The site on this DUF2188 domain-containing protein from Alphaproteobacteria poses a mixed chemical problem. Its strands and loops place arginines and acidic residues beside histidines, glycines and a few hydrophobic side chains, so a binder has to cover nonpolar surface while satisfying the polar groups it buries. The binder here is a 122-residue nanobody. All structures and outcomes come from computational prediction, and none is a laboratory measurement.

Target sequence: MQLEDSEMAQKGQHVVPSGGKWAVRRSGAERASGVFSTQEEAVSRARELAKTQGTELYIHGRDGRIRERSSYGKDPYPPKG

Starting nanobody: QVQLQESGGGLVQAGGSLRLSCAKSGRTSRIFSMGWFRQAPGKEREFVAAIMFGIGAENYADSVKGRFTILRDKGMNTAYLQMNSLEPEDTAVYYCAAIRGLRGYGGEYDFWGQGTQVTVSS

Co-folded model of the target and the binder:
């Protein structure tokens, strides 16, 4: 079992509830990339970012659970050394 | 195996405050987020607050926003729920829960505590 290739395993773009609106946040960032009135707007923006960066898109429910996940990356699994 | 244990519950007068703690123990596992839920008699369990460590985000149920604050103690692997301006409708059993790292398509609360009773008298 590989010890780890996912220390920062939650890299990607996250759509999270934010005070009745929806925020896009990148893993590891302290600030939202944007806040939107509808989930659809936030998802559209987050998807574009995830595609550009070749990472994952995570759509959270209001309770913090992940309701949907999409992958646009073919890296880093497995790592190329 | 991560195990979660809540503490800090009790009886408090309306307008008062309590701080709940959720201690993580057992073998080390990465935790993506921790959350607090509550269940009042005769009601469905409901979300209260969550903190997502990996992305620095917090969210609160509308009913507690501005009154409750979720906090963490990184050095002790403990999360807290600071509850201020408590009202009788906050009476419930409060549970902490955790989502481990998202590798492998998780994203569900896999670990739950036993619950701690909070009773707010008028």
């Amino acid at each position: 079992m590989q010890l780890e290739d996912s220390e920062m395993a939650q890299k990607g773009q996250h759509v999270v509830p934010s005070g009745g609106k929806w925020a896009v946040r990148r893993s590891g960032a302290e600030r939202a990339s944007g806040v939107f009135s509808t989930q659809e707007e936030a998802v559209s923006r987050a998807r574009e970012l995830a595609k550009t960066q070749g990472t994952e898109l995570y759509i959270h429910g209001r309770d913090g659970r992940i309701r949907e996940r999409s992958s646009y990356g073919k890296d880093p699994y497995p790592p190329k050394g | 195996q991560v195990q979660l244990q809540e503490s800090g519950g009790g009886l408090v007068q309306a307008g008062g405050s309590l701080r709940l703690s959720c201690a993580k123990s057992g073998r080390t596992s990465r935790i993506f987020s921790m959350g607090w839920f509550r269940q009042a008699p005769g009601k469905e369990r409901e979300f209260v607050a969550a903190i997502m460590f990996g992305i620095g985000a917090e969210n609160y149920a509308d009913s507690v926003k501005g009154r409750f604050t979720i906090l963490r103690d990184k050095g002790m692997n403990t999360a807290y729920l600071q509850m201020n301006s408590l009202e009788p409708e906050d009476t419930a059993v409060y549970y902490c829960a955790a989502i481990r790292g998202l590798r492998g398509y998780g994203g569900e609360y896999d670990f739950w505590g036993q619950g701690t009773q909070v009773t707010v008298s008028s």

Residues are numbered sequentially along each chain, with no antibody numbering scheme. At the start, the binder's CDR1 lies against the target's N-terminal region and histidines, CDR2 meets the stretch around target R25, and CDR3 runs along target D63 to I66. Each trial makes substitutions in the best binder so far, the working design, and is compared with it.

Trial 1 substitutes G to D at position 107 and Y to S at position 109, which greatly weakens predicted binding. Binder G107 had formed a backbone-to-backbone hydrogen bond with target I66, while Y109 bonded to the backbone of target D63 and lay against R65. The variant cannot be placed reliably, and neither substitution can be blamed alone.

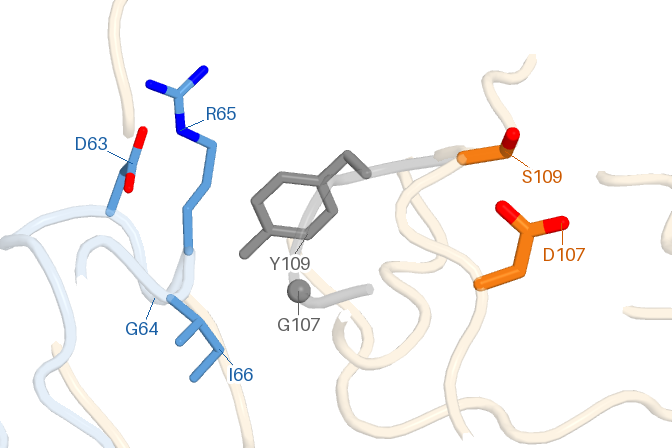
G to D at 107 and Y to S at 109, laid onto the earlier pose near target D63 to I66, with old side chains gray, new ones orange and target residues blue. Only one of the repeated predictions is pictured each time, with dashes for its possible hydrogen bonds; some don't hold up in repeat predictions, and the text doesn't count them.

In trial 2, with F to Y at position 32 and Y to G at position 109, modelled binding worsens sharply. Binder F32 had rested on target Q10, H14 and H60. Tyrosine adds a hydroxyl there, while glycine removes the ring at 109. With no dependable pose, their effects cannot be separated.

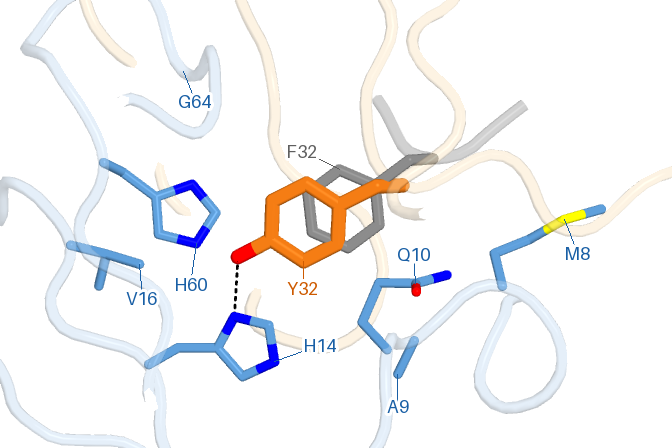
F to Y at 32, near target Q10, H14 and H60.

Trial 3 combines R to Q at position 30 with L to I at position 102, and its affinity is estimated to be lower than the working design's. Binder R30 had contacted target S6 and E7, and L102 had covered Y58 and I66. Lost charge or altered branching could matter, but the pose is too uncertain to tell.

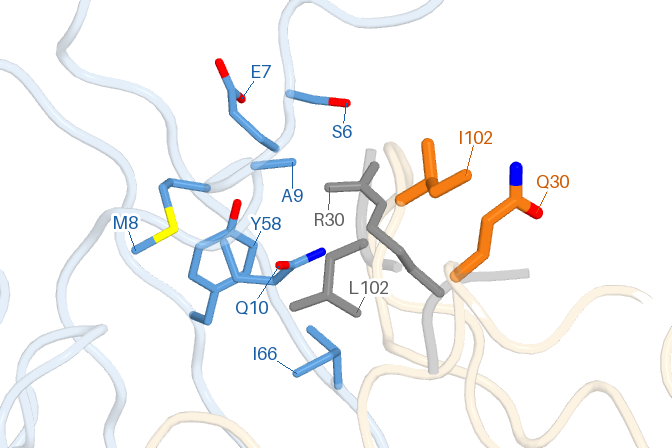
R to Q at 30 and L to I at 102, laid onto the earlier pose near target S6, E7, Y58 and I66.

Once G to Y at position 56 is in the sequence, in trial 4, expected affinity is higher. This CDR2 position keeps its backbone hydrogen bond to target R25, and the tyrosine adds packing against G28, A29 and E30. A broad ring probably suits this loop because its small residues leave a surface to lie on. The variant becomes the working design.

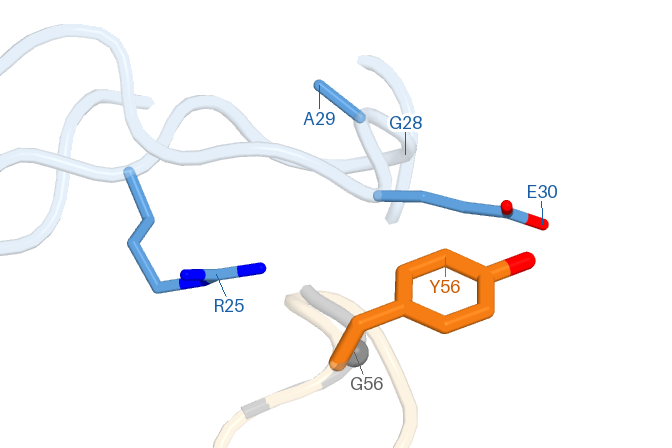
G to Y at 56, near target R25, G28, A29 and E30.

Trial 5, Y to P at position 105, gives a binder predicted to be on par with the working design. The tyrosine only grazed target R69, so little is lost when proline makes no stable contact. Binder G106 gains a backbone hydrogen bond to R69, while R30 leaves target D5. The substitution is not kept.

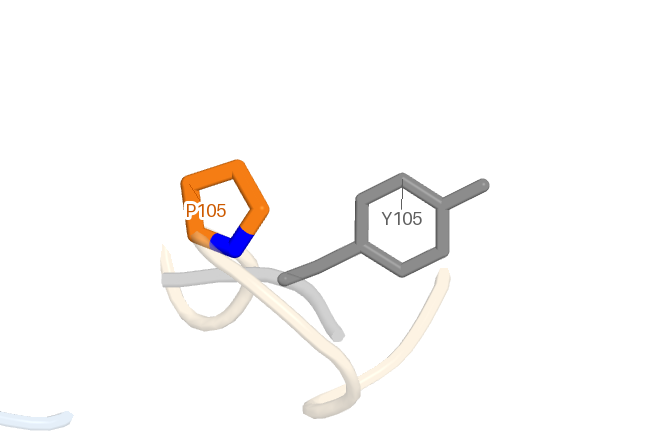
Y to P at 105, with no target residue near enough to be drawn.

For trial 6, the model suggests that Y to Q at position 56 with A to Y at position 57 leaves affinity lower than before. Binder Y57 settles against target V16, P17 and R25 and bonds to the P17 backbone. However, Q56 loses the hydrogen bond to R25 and most of the loop contact, which the neighboring ring apparently cannot make up for.

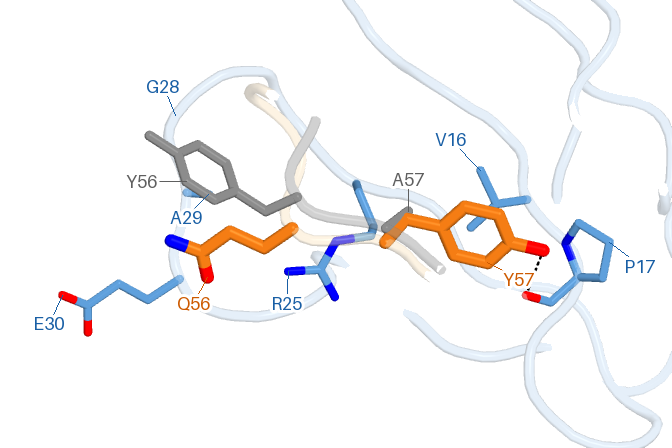
Y to Q at 56 and A to Y at 57, near target V16, P17, R25 and G28 to E30.

Trial 7 substitutes R to S at position 30 and G to L at position 101, which strengthens predicted binding. Serine gives up the arginine's contacts, by now with target Q2 and D5. Binder L101 reaches target Y58, which the glycine did not, taking over from L102 as the pose shifts. Binder R103 gains contact with target E56 and a salt bridge to D75. Leucine against an aromatic ring is a plausible benefit, though its share is not isolated. Both substitutions are carried forward.

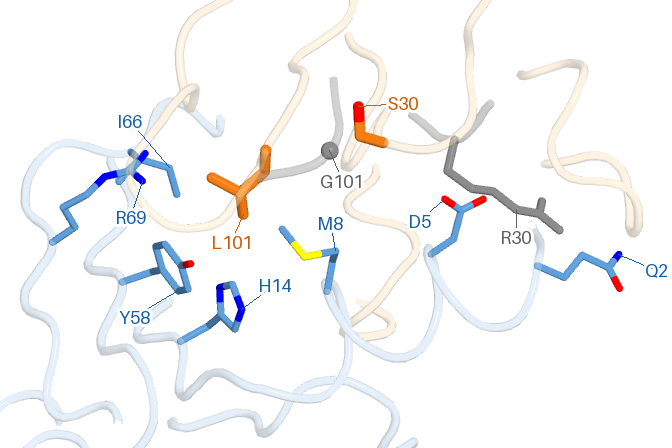
R to S at 30 and G to L at 101, near target Q2, D5, Y58 and I66.

In trial 8, with M to L at position 52, modelled binding holds. Both side chains sit against target H60, suggesting that either medium-sized hydrophobic residue serves, although binder R103 loses some packing on target D75. Methionine stays.

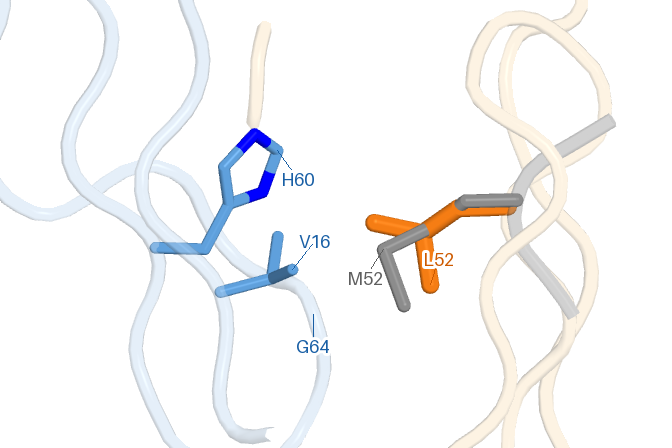
M to L at 52, near target V16, H60 and G64.

Trial 9 makes Y to F at position 105, with an affinity estimated to be close to the working design's. Either ring merely brushes target R69, so the hydroxyl seems to contribute little. Tyrosine is retained.

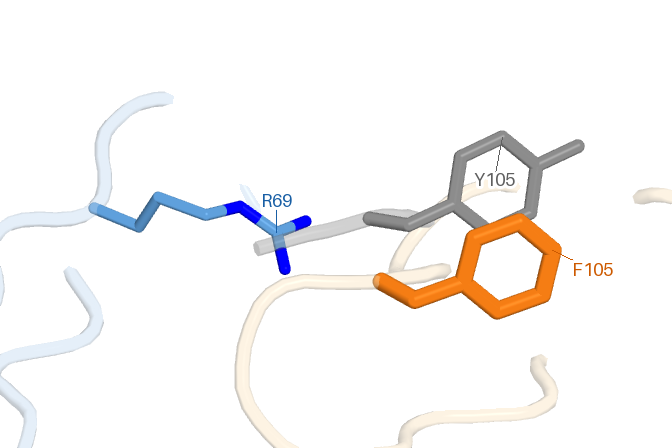
Y to F at 105, near target R69.

Once trial 10 introduces G to D at position 106 and Y to P at position 109, expected affinity is far lower. Binder G106 had bonded through its backbone to target R69, and Y109 had engaged D63 and R65. Both replacements restrict the CDR3 backbone, and proline also removes the aromatic ring. No reliable pose emerges to distinguish these causes.

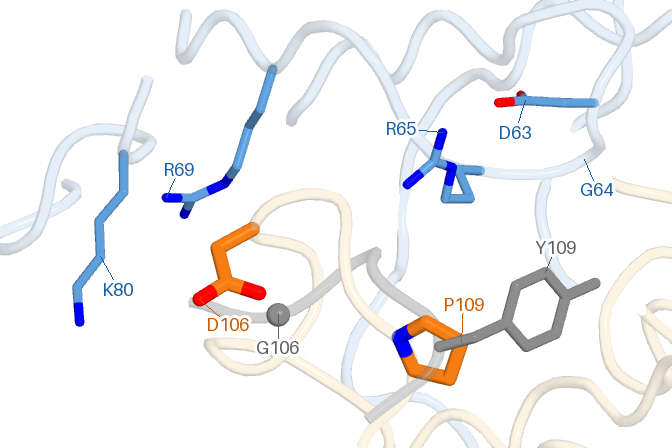
G to D at 106 and Y to P at 109, near target D63, R65 and R69.

Trial 11, A to L at position 57, yields a binder predicted to be about as tight as the working design. Leucine packs against target V16 and R25, which alanine scarcely reached, and binder F47 and M52 also add contacts. The contacts do not explain why this brings no gain, and alanine stays.

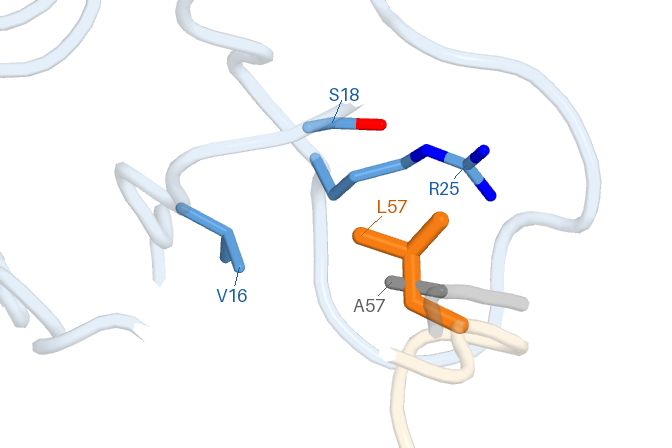
A to L at 57, near target V16, S18 and R25.

For trial 12, the model suggests that Y to D at position 56 with G to N at position 104 lowers affinity. Binder D56 hardly reaches target R25 despite their opposite charges, and the packing on G28 to E30 disappears. Binder N104 loses the glycine's marginal contact with target R69, and the shifted pose separates R103 from target E56 and D75. Loss of the ring is a likely contributor.

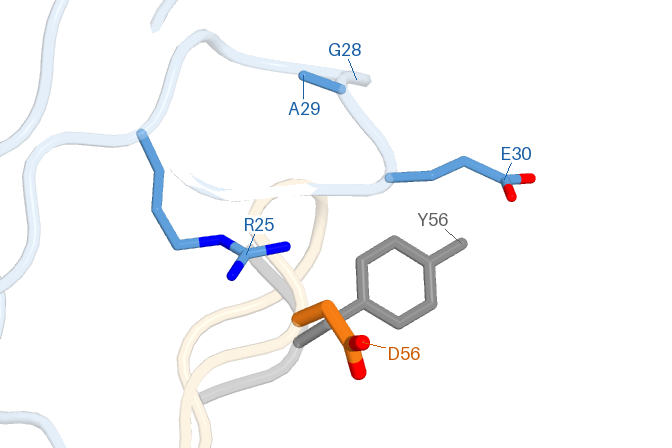
Y to D at 56, near target R25 and G28 to E30.

Trial 13 substitutes Y to G at position 56 and G to S at position 107, which greatly weakens predicted binding. Binder position 56 loses all stable contact, and S107 rests on target I66 without the backbone hydrogen bond. The pose moves, taking binder L101 off target Y58 and R103 off E56 and D75. Disturbing CDR2 and CDR3 together may explain the size of the drop.

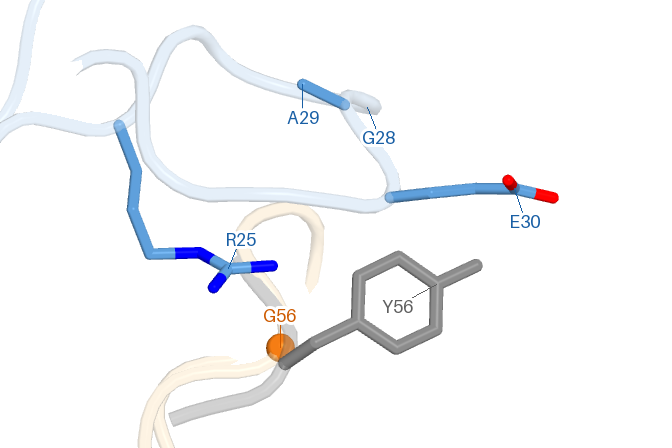
Y to G at 56, near target R25 and G28 to E30.

In trial 14, with S to D at position 29, modelled binding worsens. The serine lay at the fringe of target D5, whereas the aspartate forms a backbone hydrogen bond to S6. The pose shifts and binder R103 loses its salt bridge to target D75. Adding negative charge beside the target's acidic N-terminal stretch may be unfavorable.

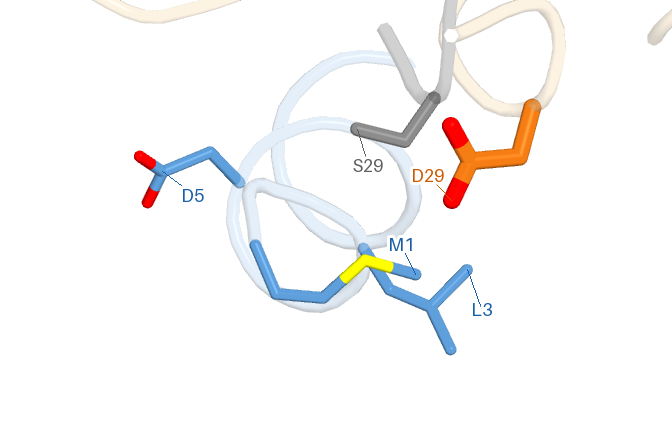
S to D at 29, near target M1, L3 and D5.

Trial 15 pairs Y to H at position 105 with Y to R at position 109, and its affinity is estimated to be far below the working design's. No trustworthy pose results. Since binder position 105 tolerates proline and phenylalanine, suspicion falls on 109, where arginine would replace the tyrosine's contacts with target D63 and R65 and put like charges side by side.

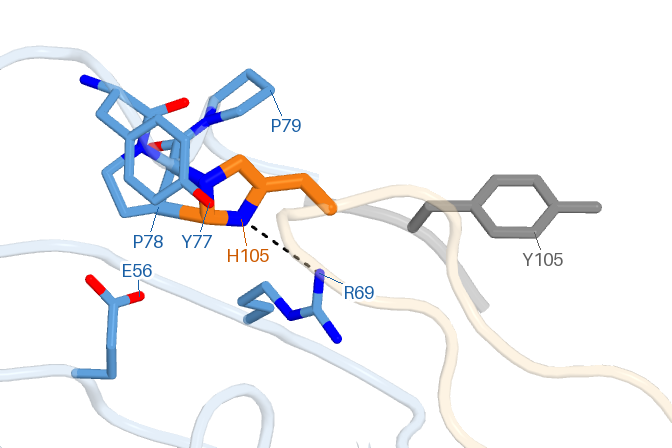
Y to H at 105, near target E56, R69 and Y77.

Once I to R at position 99 is in place, in trial 16, expected affinity is lower. Isoleucine only skimmed target G64 and R65, while arginine bonds to the G64 backbone and presses on I66. However, binder G107 loses its backbone bond to I66, and R103 its salt bridge to target D75. The long, charged side chain appears to displace more useful interactions than it adds.

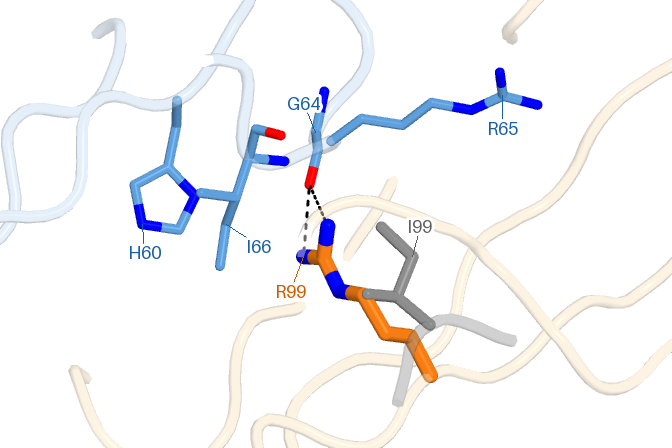
I to R at 99, near target H60, G64, R65 and I66.

Trial 17, R to A at position 103, gives a binder predicted to be looser than the working design. Alanine cannot replace the arginine's packing on target E56 and D75 or its salt bridge to D75. In this design, a positive side chain near those acids seems useful.

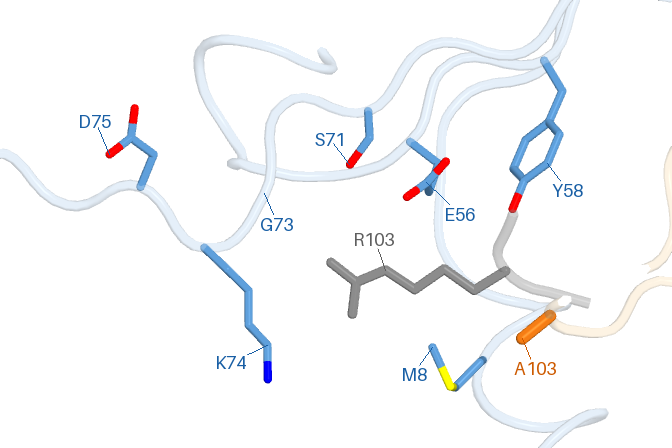
R to A at 103, near target E56, Y58 and D75.

For trial 18, the model suggests that S to A at position 33 with I to M at position 99 leaves affinity higher than before. Neither residue at binder position 33 holds a contact with the target. Binder M99 packs on target G64 and R65, perhaps because an unbranched, neutral chain can follow that loop. In the framework, F47 and D62 both engage target R62, the latter through a salt bridge. Binder R103 leaves target E56 and D75, so that pairing is evidently not essential. The credit cannot be divided, and both substitutions are carried forward.

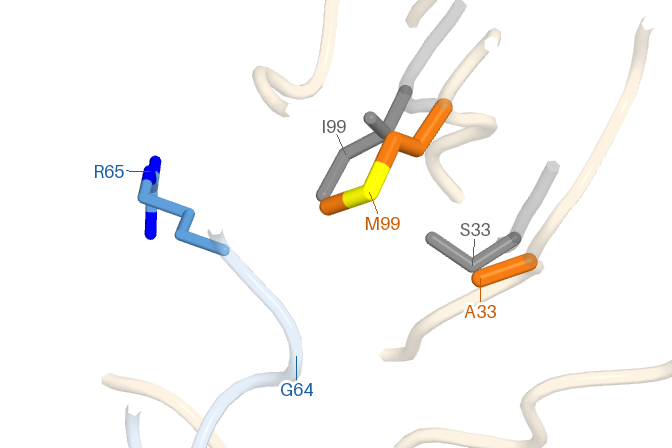
S to A at 33 and I to M at 99, near target G64 and R65.

Trial 19 substitutes G to T at position 107, which weakens predicted binding. Threonine touches target I66 but forfeits the backbone hydrogen bond, as serine did. Binder G106 also loses its bond to target R69, and M99 its contact with G64. This isolated substitution suggests that a side chain here keeps the two backbones from pairing.

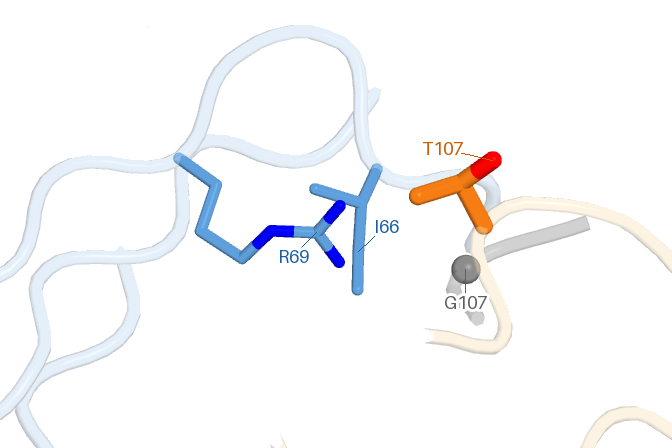
G to T at 107, near target I66 and R69.

The best design overall is that of trial 18, which differs from the start by S30, A33, Y56, M99 and L101. It is predicted to bind far better than the starting nanobody, although confidence in its modelled interface is only moderate.

Final nanobody: QVQLQESGGGLVQAGGSLRLSCAKSGRTSSIFAMGWFRQAPGKEREFVAAIMFGIYAENYADSVKGRFTILRDKGMNTAYLQMNSLEPEDTAVYYCAAMRLLRGYGGEYDFWGQGTQVTVSS

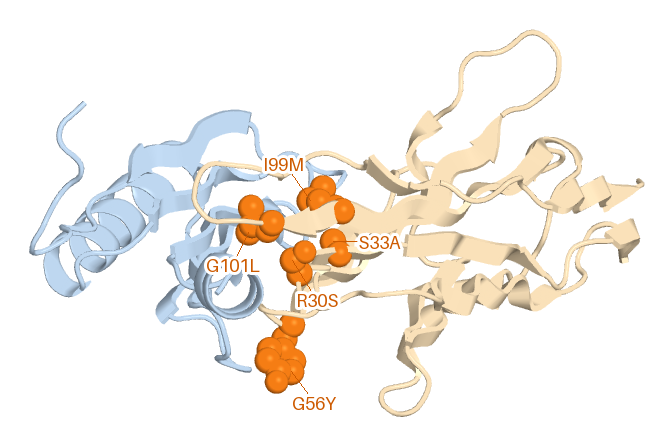
The final complex, with the target pale blue, the binder pale orange and the side chains that differ from the start as orange spheres.

For this target, the predictions favor backbone hydrogen bonds flanked by well-fitted, uncharged side chains. In CDR2, binder residues 54 to 56 bond to target G28 and R25, and tyrosine at 56 covers G28 to E30. In CDR3, glycine at 107 pairs with target I66, and G106 bonds to R69. Y109 engages target D63 and R65, and every variant replacing it fares far worse, although each carries a second substitution. The favored design also sets F32 against target H14 and H60, M99 against G64 and R65, and L101 against Y58 and I66.

Acidic binder residues D62 and E108 complement target R62 and R65, while R103 seems worth keeping even though its salt bridge comes and goes. Binder positions 52, 57 and 105 tolerate the single substitutions tried without predicted gain. The predictions argue against adding a side chain at 107, removing the tyrosine at 56 or 109, and placing arginine at 99 or aspartate at 29. They also discourage any new contact that comes at the expense of the backbone pairing.